Designing a nanobody against a gamma-butyrobetaine hydroxylase-like domain

The target is a gamma-butyrobetaine hydroxylase-like N-terminal domain-containing protein from Alphaproteobacteria: MFKVTEIRLNKNKSELKVLFDDKFSGKLSSELLRVESPSAEVQGHAPNQKKTPSGKSNIKIENIEPIGNYAIAIKFDDGHSTGIFSWDYLRKLSENKNTLWENYLKRIKDLKLSR

The starting binder is a nanobody of 126 residues: EVQLVESGGGVVQPGGSLRLSCAASGFTLSDYMTYWYRQAAGIERELIASITRLGTTKYVDSVKGRFTISRDNSENTMYLQMNSLRAEDTGLYYCAKTQQIDIIFKKNDPNVKAVWGQGTLVTVSS

A model of the two together, with the target as the first chain:
């Protein structure tokens, strides 16, 4: 498993840059992190219960707390703070971000929601 | 010119307190992850506390509950409040910053590549 060695949050608090110990780096928007949060509020308790959060296009990261040496807890400025983002999950998001983002945009459109 | 200047060291009895200052010039201190280190004679430099641009603090176990790192952004200065001082706290105290801005997490301390101050001496003795 690849471990995170460094995280940067841009000035606008809208994007994380995550560096892993194999030198892979991922850029993850706060919106993607919010709508793909690994919390039960977003993921549900089964795969078919996954929610499609809307209205998050201006979401910002308010705070980040390390959890041991394997994860971070992210608090967003909408009050969502229950997502624990493991190093493995951050890697998965980084490697699959384009697909996850396109699928999210499709769900927003299909459900007649707005970003 | 980027500079970090430590001050506030001195001689204090065990159980006493000191507040160290790290004044920054040539850059905005709060844009960087910054650190306090100490070095006792014959020992390699030890990280003791850090603060991220978001204000998240971290301490080594030997100083938890006794030392507090803080920042005054209007004075571009970082502080280390040291309480309940012990003889083993004696050493040269340095502040340091990361080379890169915007860091909110770093797994390993990049002590070789940090920007360093000159140090301030703390002596805890009866």
């Amino acid at each position: 498993m690849f471990k995170v060695t460094e995280i940067r949050l841009n000035k606008n608090k809208s994007e994380l840059k995550v560096l892993f110990d194999d030198k892979f780096s991922g850029k993850l928007s706060s919106e993607l992190l919010r709508v793909e949060s690994p919390s039960a509020e977003v993921q549900g308790h089964a795969p078919n219960q996954k929610k499609t959060p809307s209205g998050k296009s201006n979401i910002k990261i308010e705070n980040i707390e390390p959890i041991g040496n394997y994860a971070i807890a992210i608090k967003f400025d909408d009050g969502h703070s229950t997502g624990i983002f493991s190093w493995d999950y951050l890697r998965k998001l980084s490697e699959n971000k384009n697909t996850l983002w396109e699928n999210y945009l499709k769900r927003i459109k299909d459900l007649k929601l707005s970003r | 010119e980027v500079q970090l200047v430590e001050s506030g060291g001195g001689v204090v009895q065990p159980g006493g307190s000191l507040r160290l200052s790290c004044a920054a010039s040539g850059f905005t201190l709060s844009d960087y992850m910054t650190y306090w280190y100490r070095q006792a004679a014959g020992i390699e430099r030890e990280l003791i506390a850090s603060i991220t641009r978001l204000g998240t603090t971290k301490y080594v176990d030997s100083v938890k509950g006794r030392f507090t790192i803080s920042r005054d952004n209007s004075e571009n200065t970082m502080y280390l409040q040291m309480n309940s001082l012990r003889a083993e706290d004696t050493g040269l105290y340095y502040c340091a910053k990361t080379q890169q801005i915007d860091i909110i997490f770093k797994k390993n301390d990049p002590n070789v590549k940090a920007v360093w101050g000159q140090g301030t001496l703390v002596t805890v003795s009866s």

The site centers on the target strand from T5 to L9, with K11 just beyond it and E62 to P66 and W87 nearby. The binder's CDR3 loop lies along that strand, its D102, I104, F105 and K107 making backbone hydrogen bonds to it. Salt bridges join binder D31 to target K11 and binder K106 to target E6. Numbering is sequential along each chain and follows no antibody scheme.

All the structures and binding outcomes here are computed, and none is measured. Each mutant is built from the best design so far, called the template, and compared with it.

Q: Do T56->Y and I103->R together affect how the binder binds the target?

A: They seem to: predicted binding weakens sharply. In the template, T56 in CDR2 only grazes target N63 to P66, while I103 rests against target E6. The mutant has no reliable pose, so we cannot tell which of the larger side chains causes the trouble.

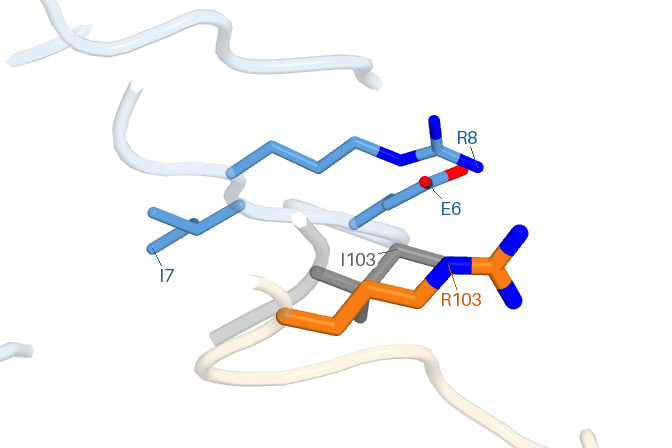
The I103->R swap beside target E6, I7 and R8, with the old side chain gray, the new one orange and target residues blue. Dashes in these pictures mark polar contacts in a single prediction; a bond that most other predictions lack is treated as absent in the text.

Q: Do R53->T and N108->R strengthen the binder's hold?

A: No, modelled binding gets far weaker, and no clear placement emerges. Binder R53 donates a hydrogen bond to the backbone of target L9, which threonine may be too short to reach. Binder N108 has no lasting contact, but added bulk and charge there could also be responsible.

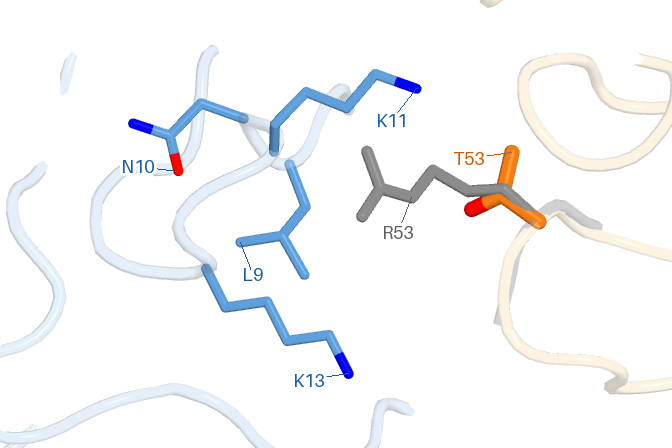
R53->T, overlaid on the template's pose, near target L9, N10, K11 and K13.

Q: Any binding penalty from I101->Q, I103->Q and I104->Y?

A: Yes, a large predicted penalty, with the pose left uncertain. Binder I101 just brushes target R8 and I103 touches target E6, but I104 nestles among target I7, R8, L9 and I64. Tyrosine may overfill that largely hydrophobic spot, though three simultaneous swaps cannot establish it.

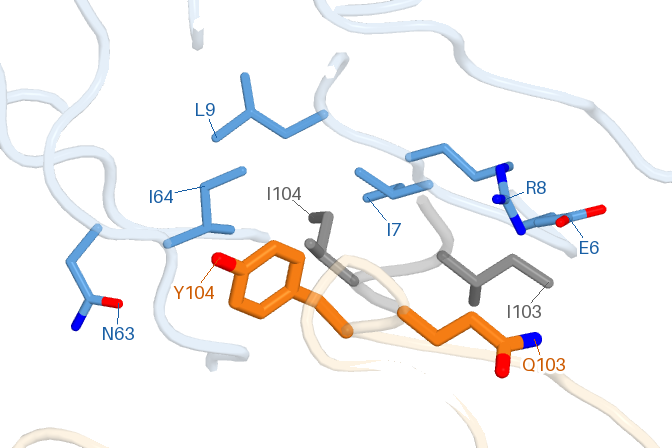
I104->Y and I103->Q with target E6 to L9, N63 and I64.

Q: Can you tell me whether I101->P with K107->R damages the interface?

A: It is predicted to benefit binding, and this mutant becomes the template. Binder R107 keeps lysine's backbone pairing and packing with target T5 and adds hydrogen bonds to the backbones of target V4 and N69. Binder R53 gains one to the backbone of target N10. P101 makes no steady contact here, but proline may stiffen the binder's loop in a useful shape. Either swap could supply the gain.

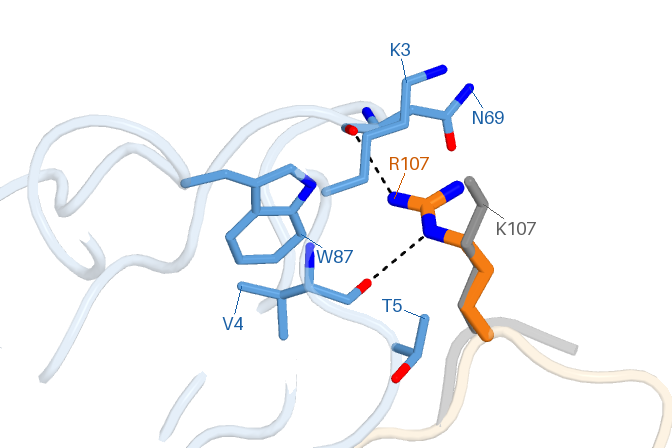
K107->R among target K3, V4, T5, N69 and W87.

Q: Is the R107->N mutant better, worse or the same as the template?

A: About the same in the prediction, so R107 stays. Asparagine keeps the backbone pairing with target T5 but gives up the packing there and the bonds to target V4 and N69. Binder I104 also loses touch with target R8. Apparently those contacts contribute little overall.

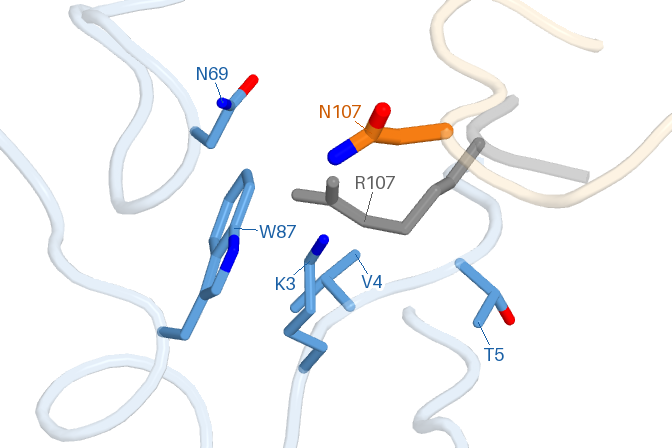
R107->N with target K3, V4, T5, N69 and W87.

Q: Can I order Q99->E, I104->R and N108->P together without worrying about losing binding?

A: No, binding is expected to drop steeply, and the mutant finds no convincing pose. Binder Q99 has no regular partner, and N108 only skims target T5. The natural suspect is the swap at 104, which puts a long, charged side chain where isoleucine meets target I7, L9 and I64. Proline could also distort the loop.

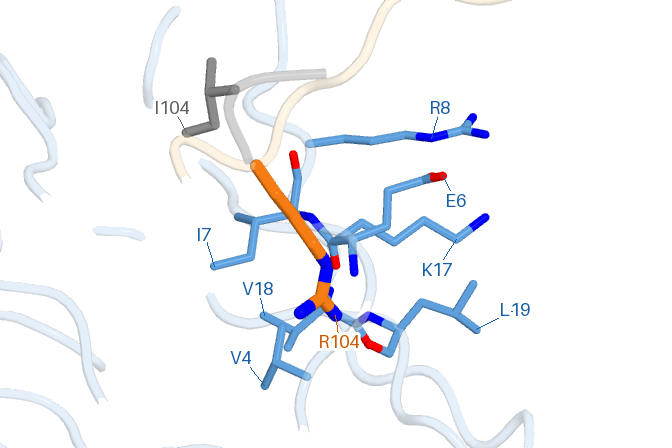
I104->R, overlaid on the template's pose, with target V4, E6 to R8 and K17 to L19.

Q: Tell me whether L54->N with D102->Q affects binding.

A: It seems to: computed binding is much weaker, with no dependable placement. Binder L54 lies against target L9 and N63, and D102 pairs with the backbone of target L9. One swap removes a hydrophobic contact, and the other removes a negative charge near target K11. Either loss could matter.

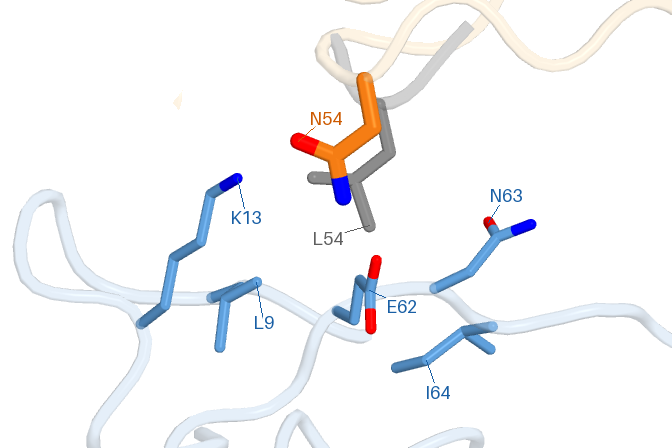
L54->N, overlaid on the template's pose, near target L9, K13 and E62 to I64.

Q: Do I103->M and N108->L tighten the binder's grip?

A: No, predicted binding gets weaker. Methionine touches target E6 and R8 just as isoleucine does, and leucine loses only a glancing contact with target T5. The contacts explain little here. Possibly isoleucine, branched close to the backbone, better supports an extended strand.

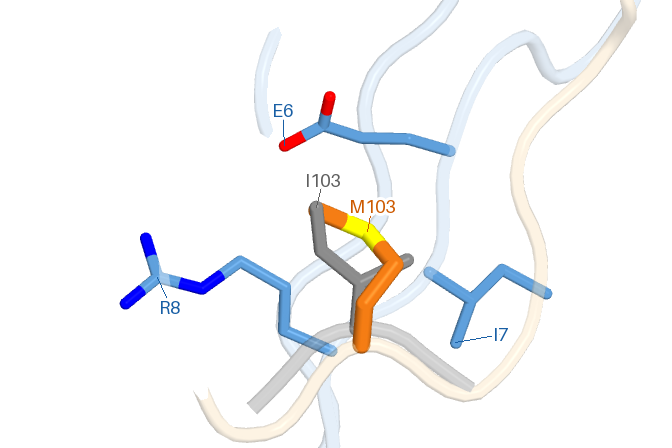
I103->M beside target E6, I7 and R8.

Q: Is there a binding cost to F105->L with R107->K?

A: Yes, a heavy predicted cost, and the pose becomes unreliable. Binder F105 spreads across target V4, T5, E6, I7, P66 and W87, a surface leucine would struggle to cover. Lysine may forfeit arginine's bonds to target V4 and N69, but asparagine loses those with little effect. That points toward the missing ring without isolating it.

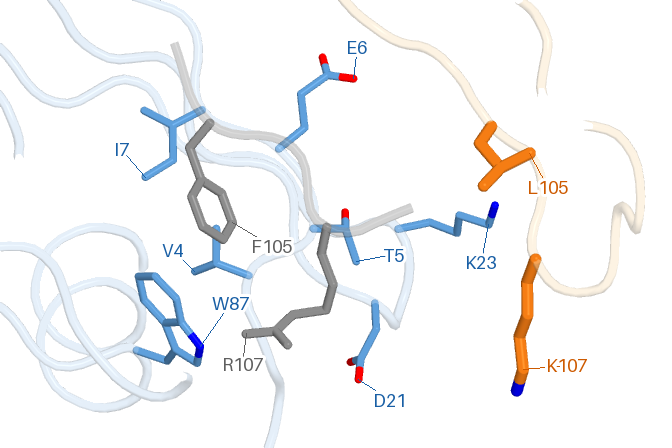
F105->L and R107->K, overlaid on the template's pose, with target V4 to I7, D21, K23 and W87.

Q: Would you say R107->L damages the interface?

A: No, modelled binding holds about level, and the template is unchanged. Leucine keeps the backbone pairing and packing with target T5 while dropping the bonds to target V4 and N69. With charged, polar and hydrophobic residues faring alike, this position seems to work mainly through its backbone.

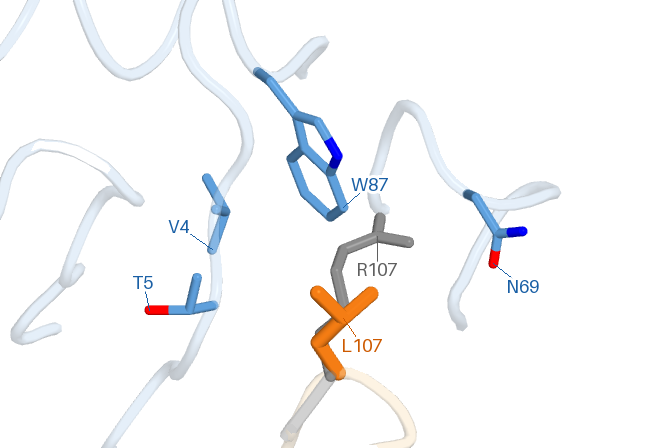
R107->L near target V4, T5, N69 and W87.

Q: How does I104->V compare with the template: better, worse or the same?

A: Better, by prediction, and V104 is carried forward. Valine is one carbon smaller, yet keeps the backbone pairing with target I7 and the packing against target I7, R8, L9 and I64. Around it, binder L54 reaches target I64, and binder D102 gains packing and a salt bridge with target K11, although binder Q100 leaves target R8. The smaller side chain may let its neighbors settle more snugly.

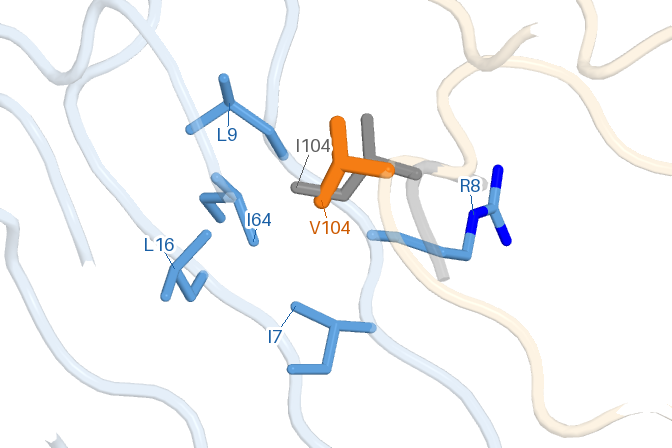
I104->V among target I7, R8, L9, L16 and I64.

Q: Can I make M33->I and D102->I and expect to keep binding?

A: No, predicted binding falls a long way, leaving no trustworthy pose. Binder M33 in CDR1 has no persistent target contact, though it might support the loops. Binder D102 now forms a salt bridge with target K11, which isoleucine cannot do, so that swap is the likelier cause.

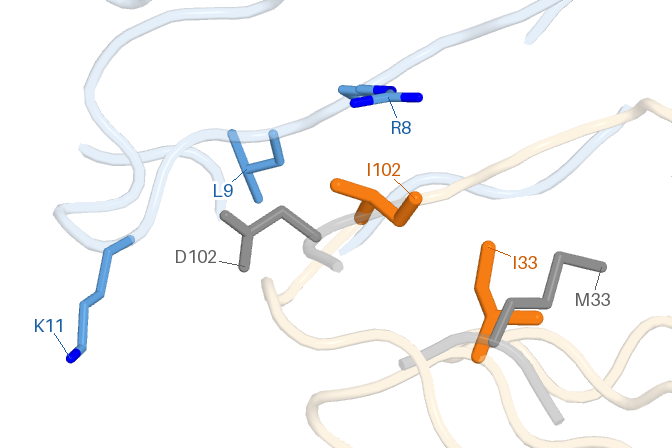
D102->I and M33->I with target R8, L9 and K11.

Q: Does K106->F make a difference to binding?

A: It appears to: computed binding weakens greatly. Phenylalanine leans on target E6 but cannot replace lysine's salt bridge to it. Binder D31 also loses its bridge to target K11, and binder R53 its bonds to the backbones of target N10 and K11. New packing and a salt bridge between binder D102 and target R8 do not compensate. The charge pair with target E6 may help align the wider interface.

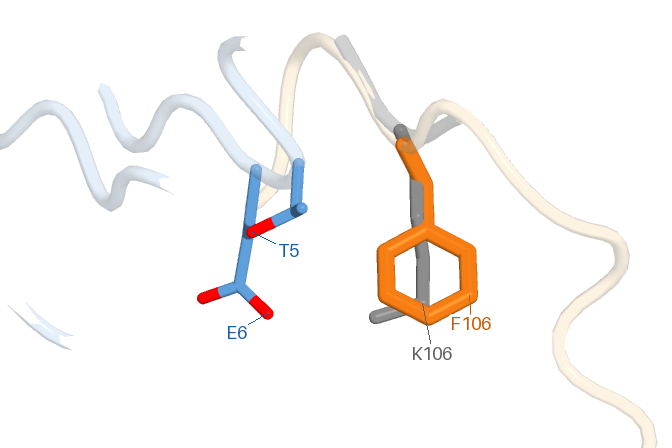
K106->F beside target T5 and E6.

Q: Does D102->W strengthen the hold on the target?

A: No, predicted binding is far weaker, with no settled placement. Aspartate pairs with the backbone of target L9 and offers its charge to target K11, whereas tryptophan is bulky and neutral. This lone swap shows that the position matters. Lost charge is a plausible reason, since it also fits the mutants carrying glutamine and isoleucine here.

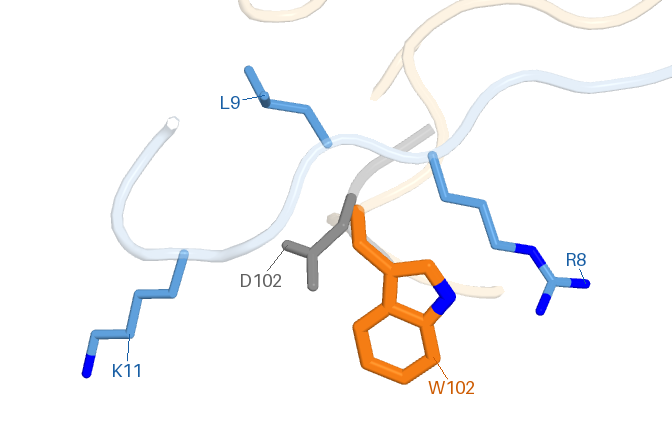
D102->W near target R8, L9 and K11.

Q: Any penalty from combining R53->V, T56->E and I103->V?

A: None; it is a predicted bonus, and all three enter the template. Binder V53 gives up arginine's bonds to the backbone of target L9, N10 and K11. Binder E56 keeps threonine's hydrogen bond to target N63, loses one to the backbone of target I64, and sits near the like charge of target E65. Binder V103 still touches target E6.

Elsewhere, binder Q100 and K106 gain packing against target R8 and E6 respectively, while binder L54 leaves target I64. These contacts do not readily explain the gain. Removing a positive charge near target K11 may help, and valine suits a strand, but no swap can be credited alone.

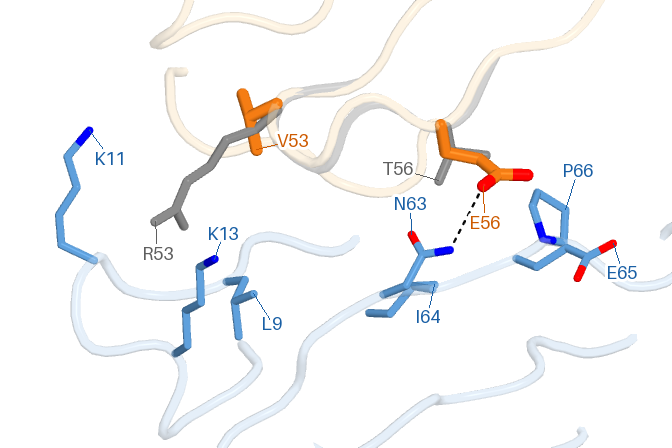
T56->E and R53->V with target L9, K11, K13 and N63 to P66.

Q: Would P101->Y harm the interface?

A: Yes, binding is predicted to suffer, so P101 stays. Both residues make a backbone hydrogen bond to target R8, leaving no explanation in the contacts. Proline's restraint on the loop may be what is lost.

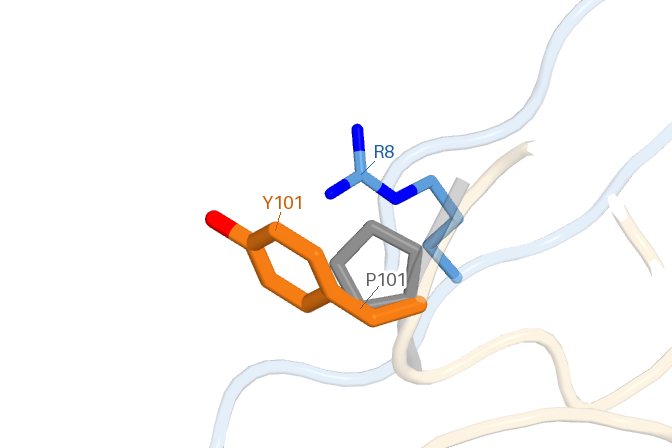
P101->Y beside target R8.

The best design of the series carries R53->V, T56->E, I101->P, I103->V, I104->V and K107->R. It ranks far above the start in predicted binding, and its interface is modelled with confidence.

Its sequence is: EVQLVESGGGVVQPGGSLRLSCAASGFTLSDYMTYWYRQAAGIERELIASITVLGETKYVDSVKGRFTISRDNSENTMYLQMNSLRAEDTGLYYCAKTQQPDVVFKRNDPNVKAVWGQGTLVTVSS

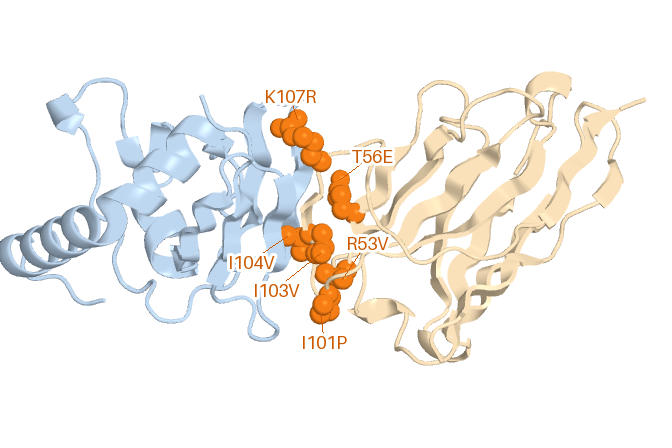
The whole final complex, with the target pale blue, the binder pale orange and side chains that differ from the start as orange spheres.

What, then, does this target want? The predictions favor a CDR3 that pairs backbone to backbone with target T5, I7 and L9. At its center they favor a compact hydrophobic residue at binder 104, valine over isoleucine, and phenylalanine at 105 reaching target P66 and W87. Complementary charges flank that core, with binder D102 and D31 facing target K11 and binder K106 facing target E6.

With less certainty, they favor proline at binder 101, valine or isoleucine at 103, and leucine at 54 against target L9. Binder 107 accepts varied side chains, and the hydrogen bonds of R53 can be spared in at least one combination. The clearest things to avoid are large neutral replacements for the binder's charges at 102 and 106. Mutants with several swaps also argue against bulk or charge at 104 and against removing the ring at 105.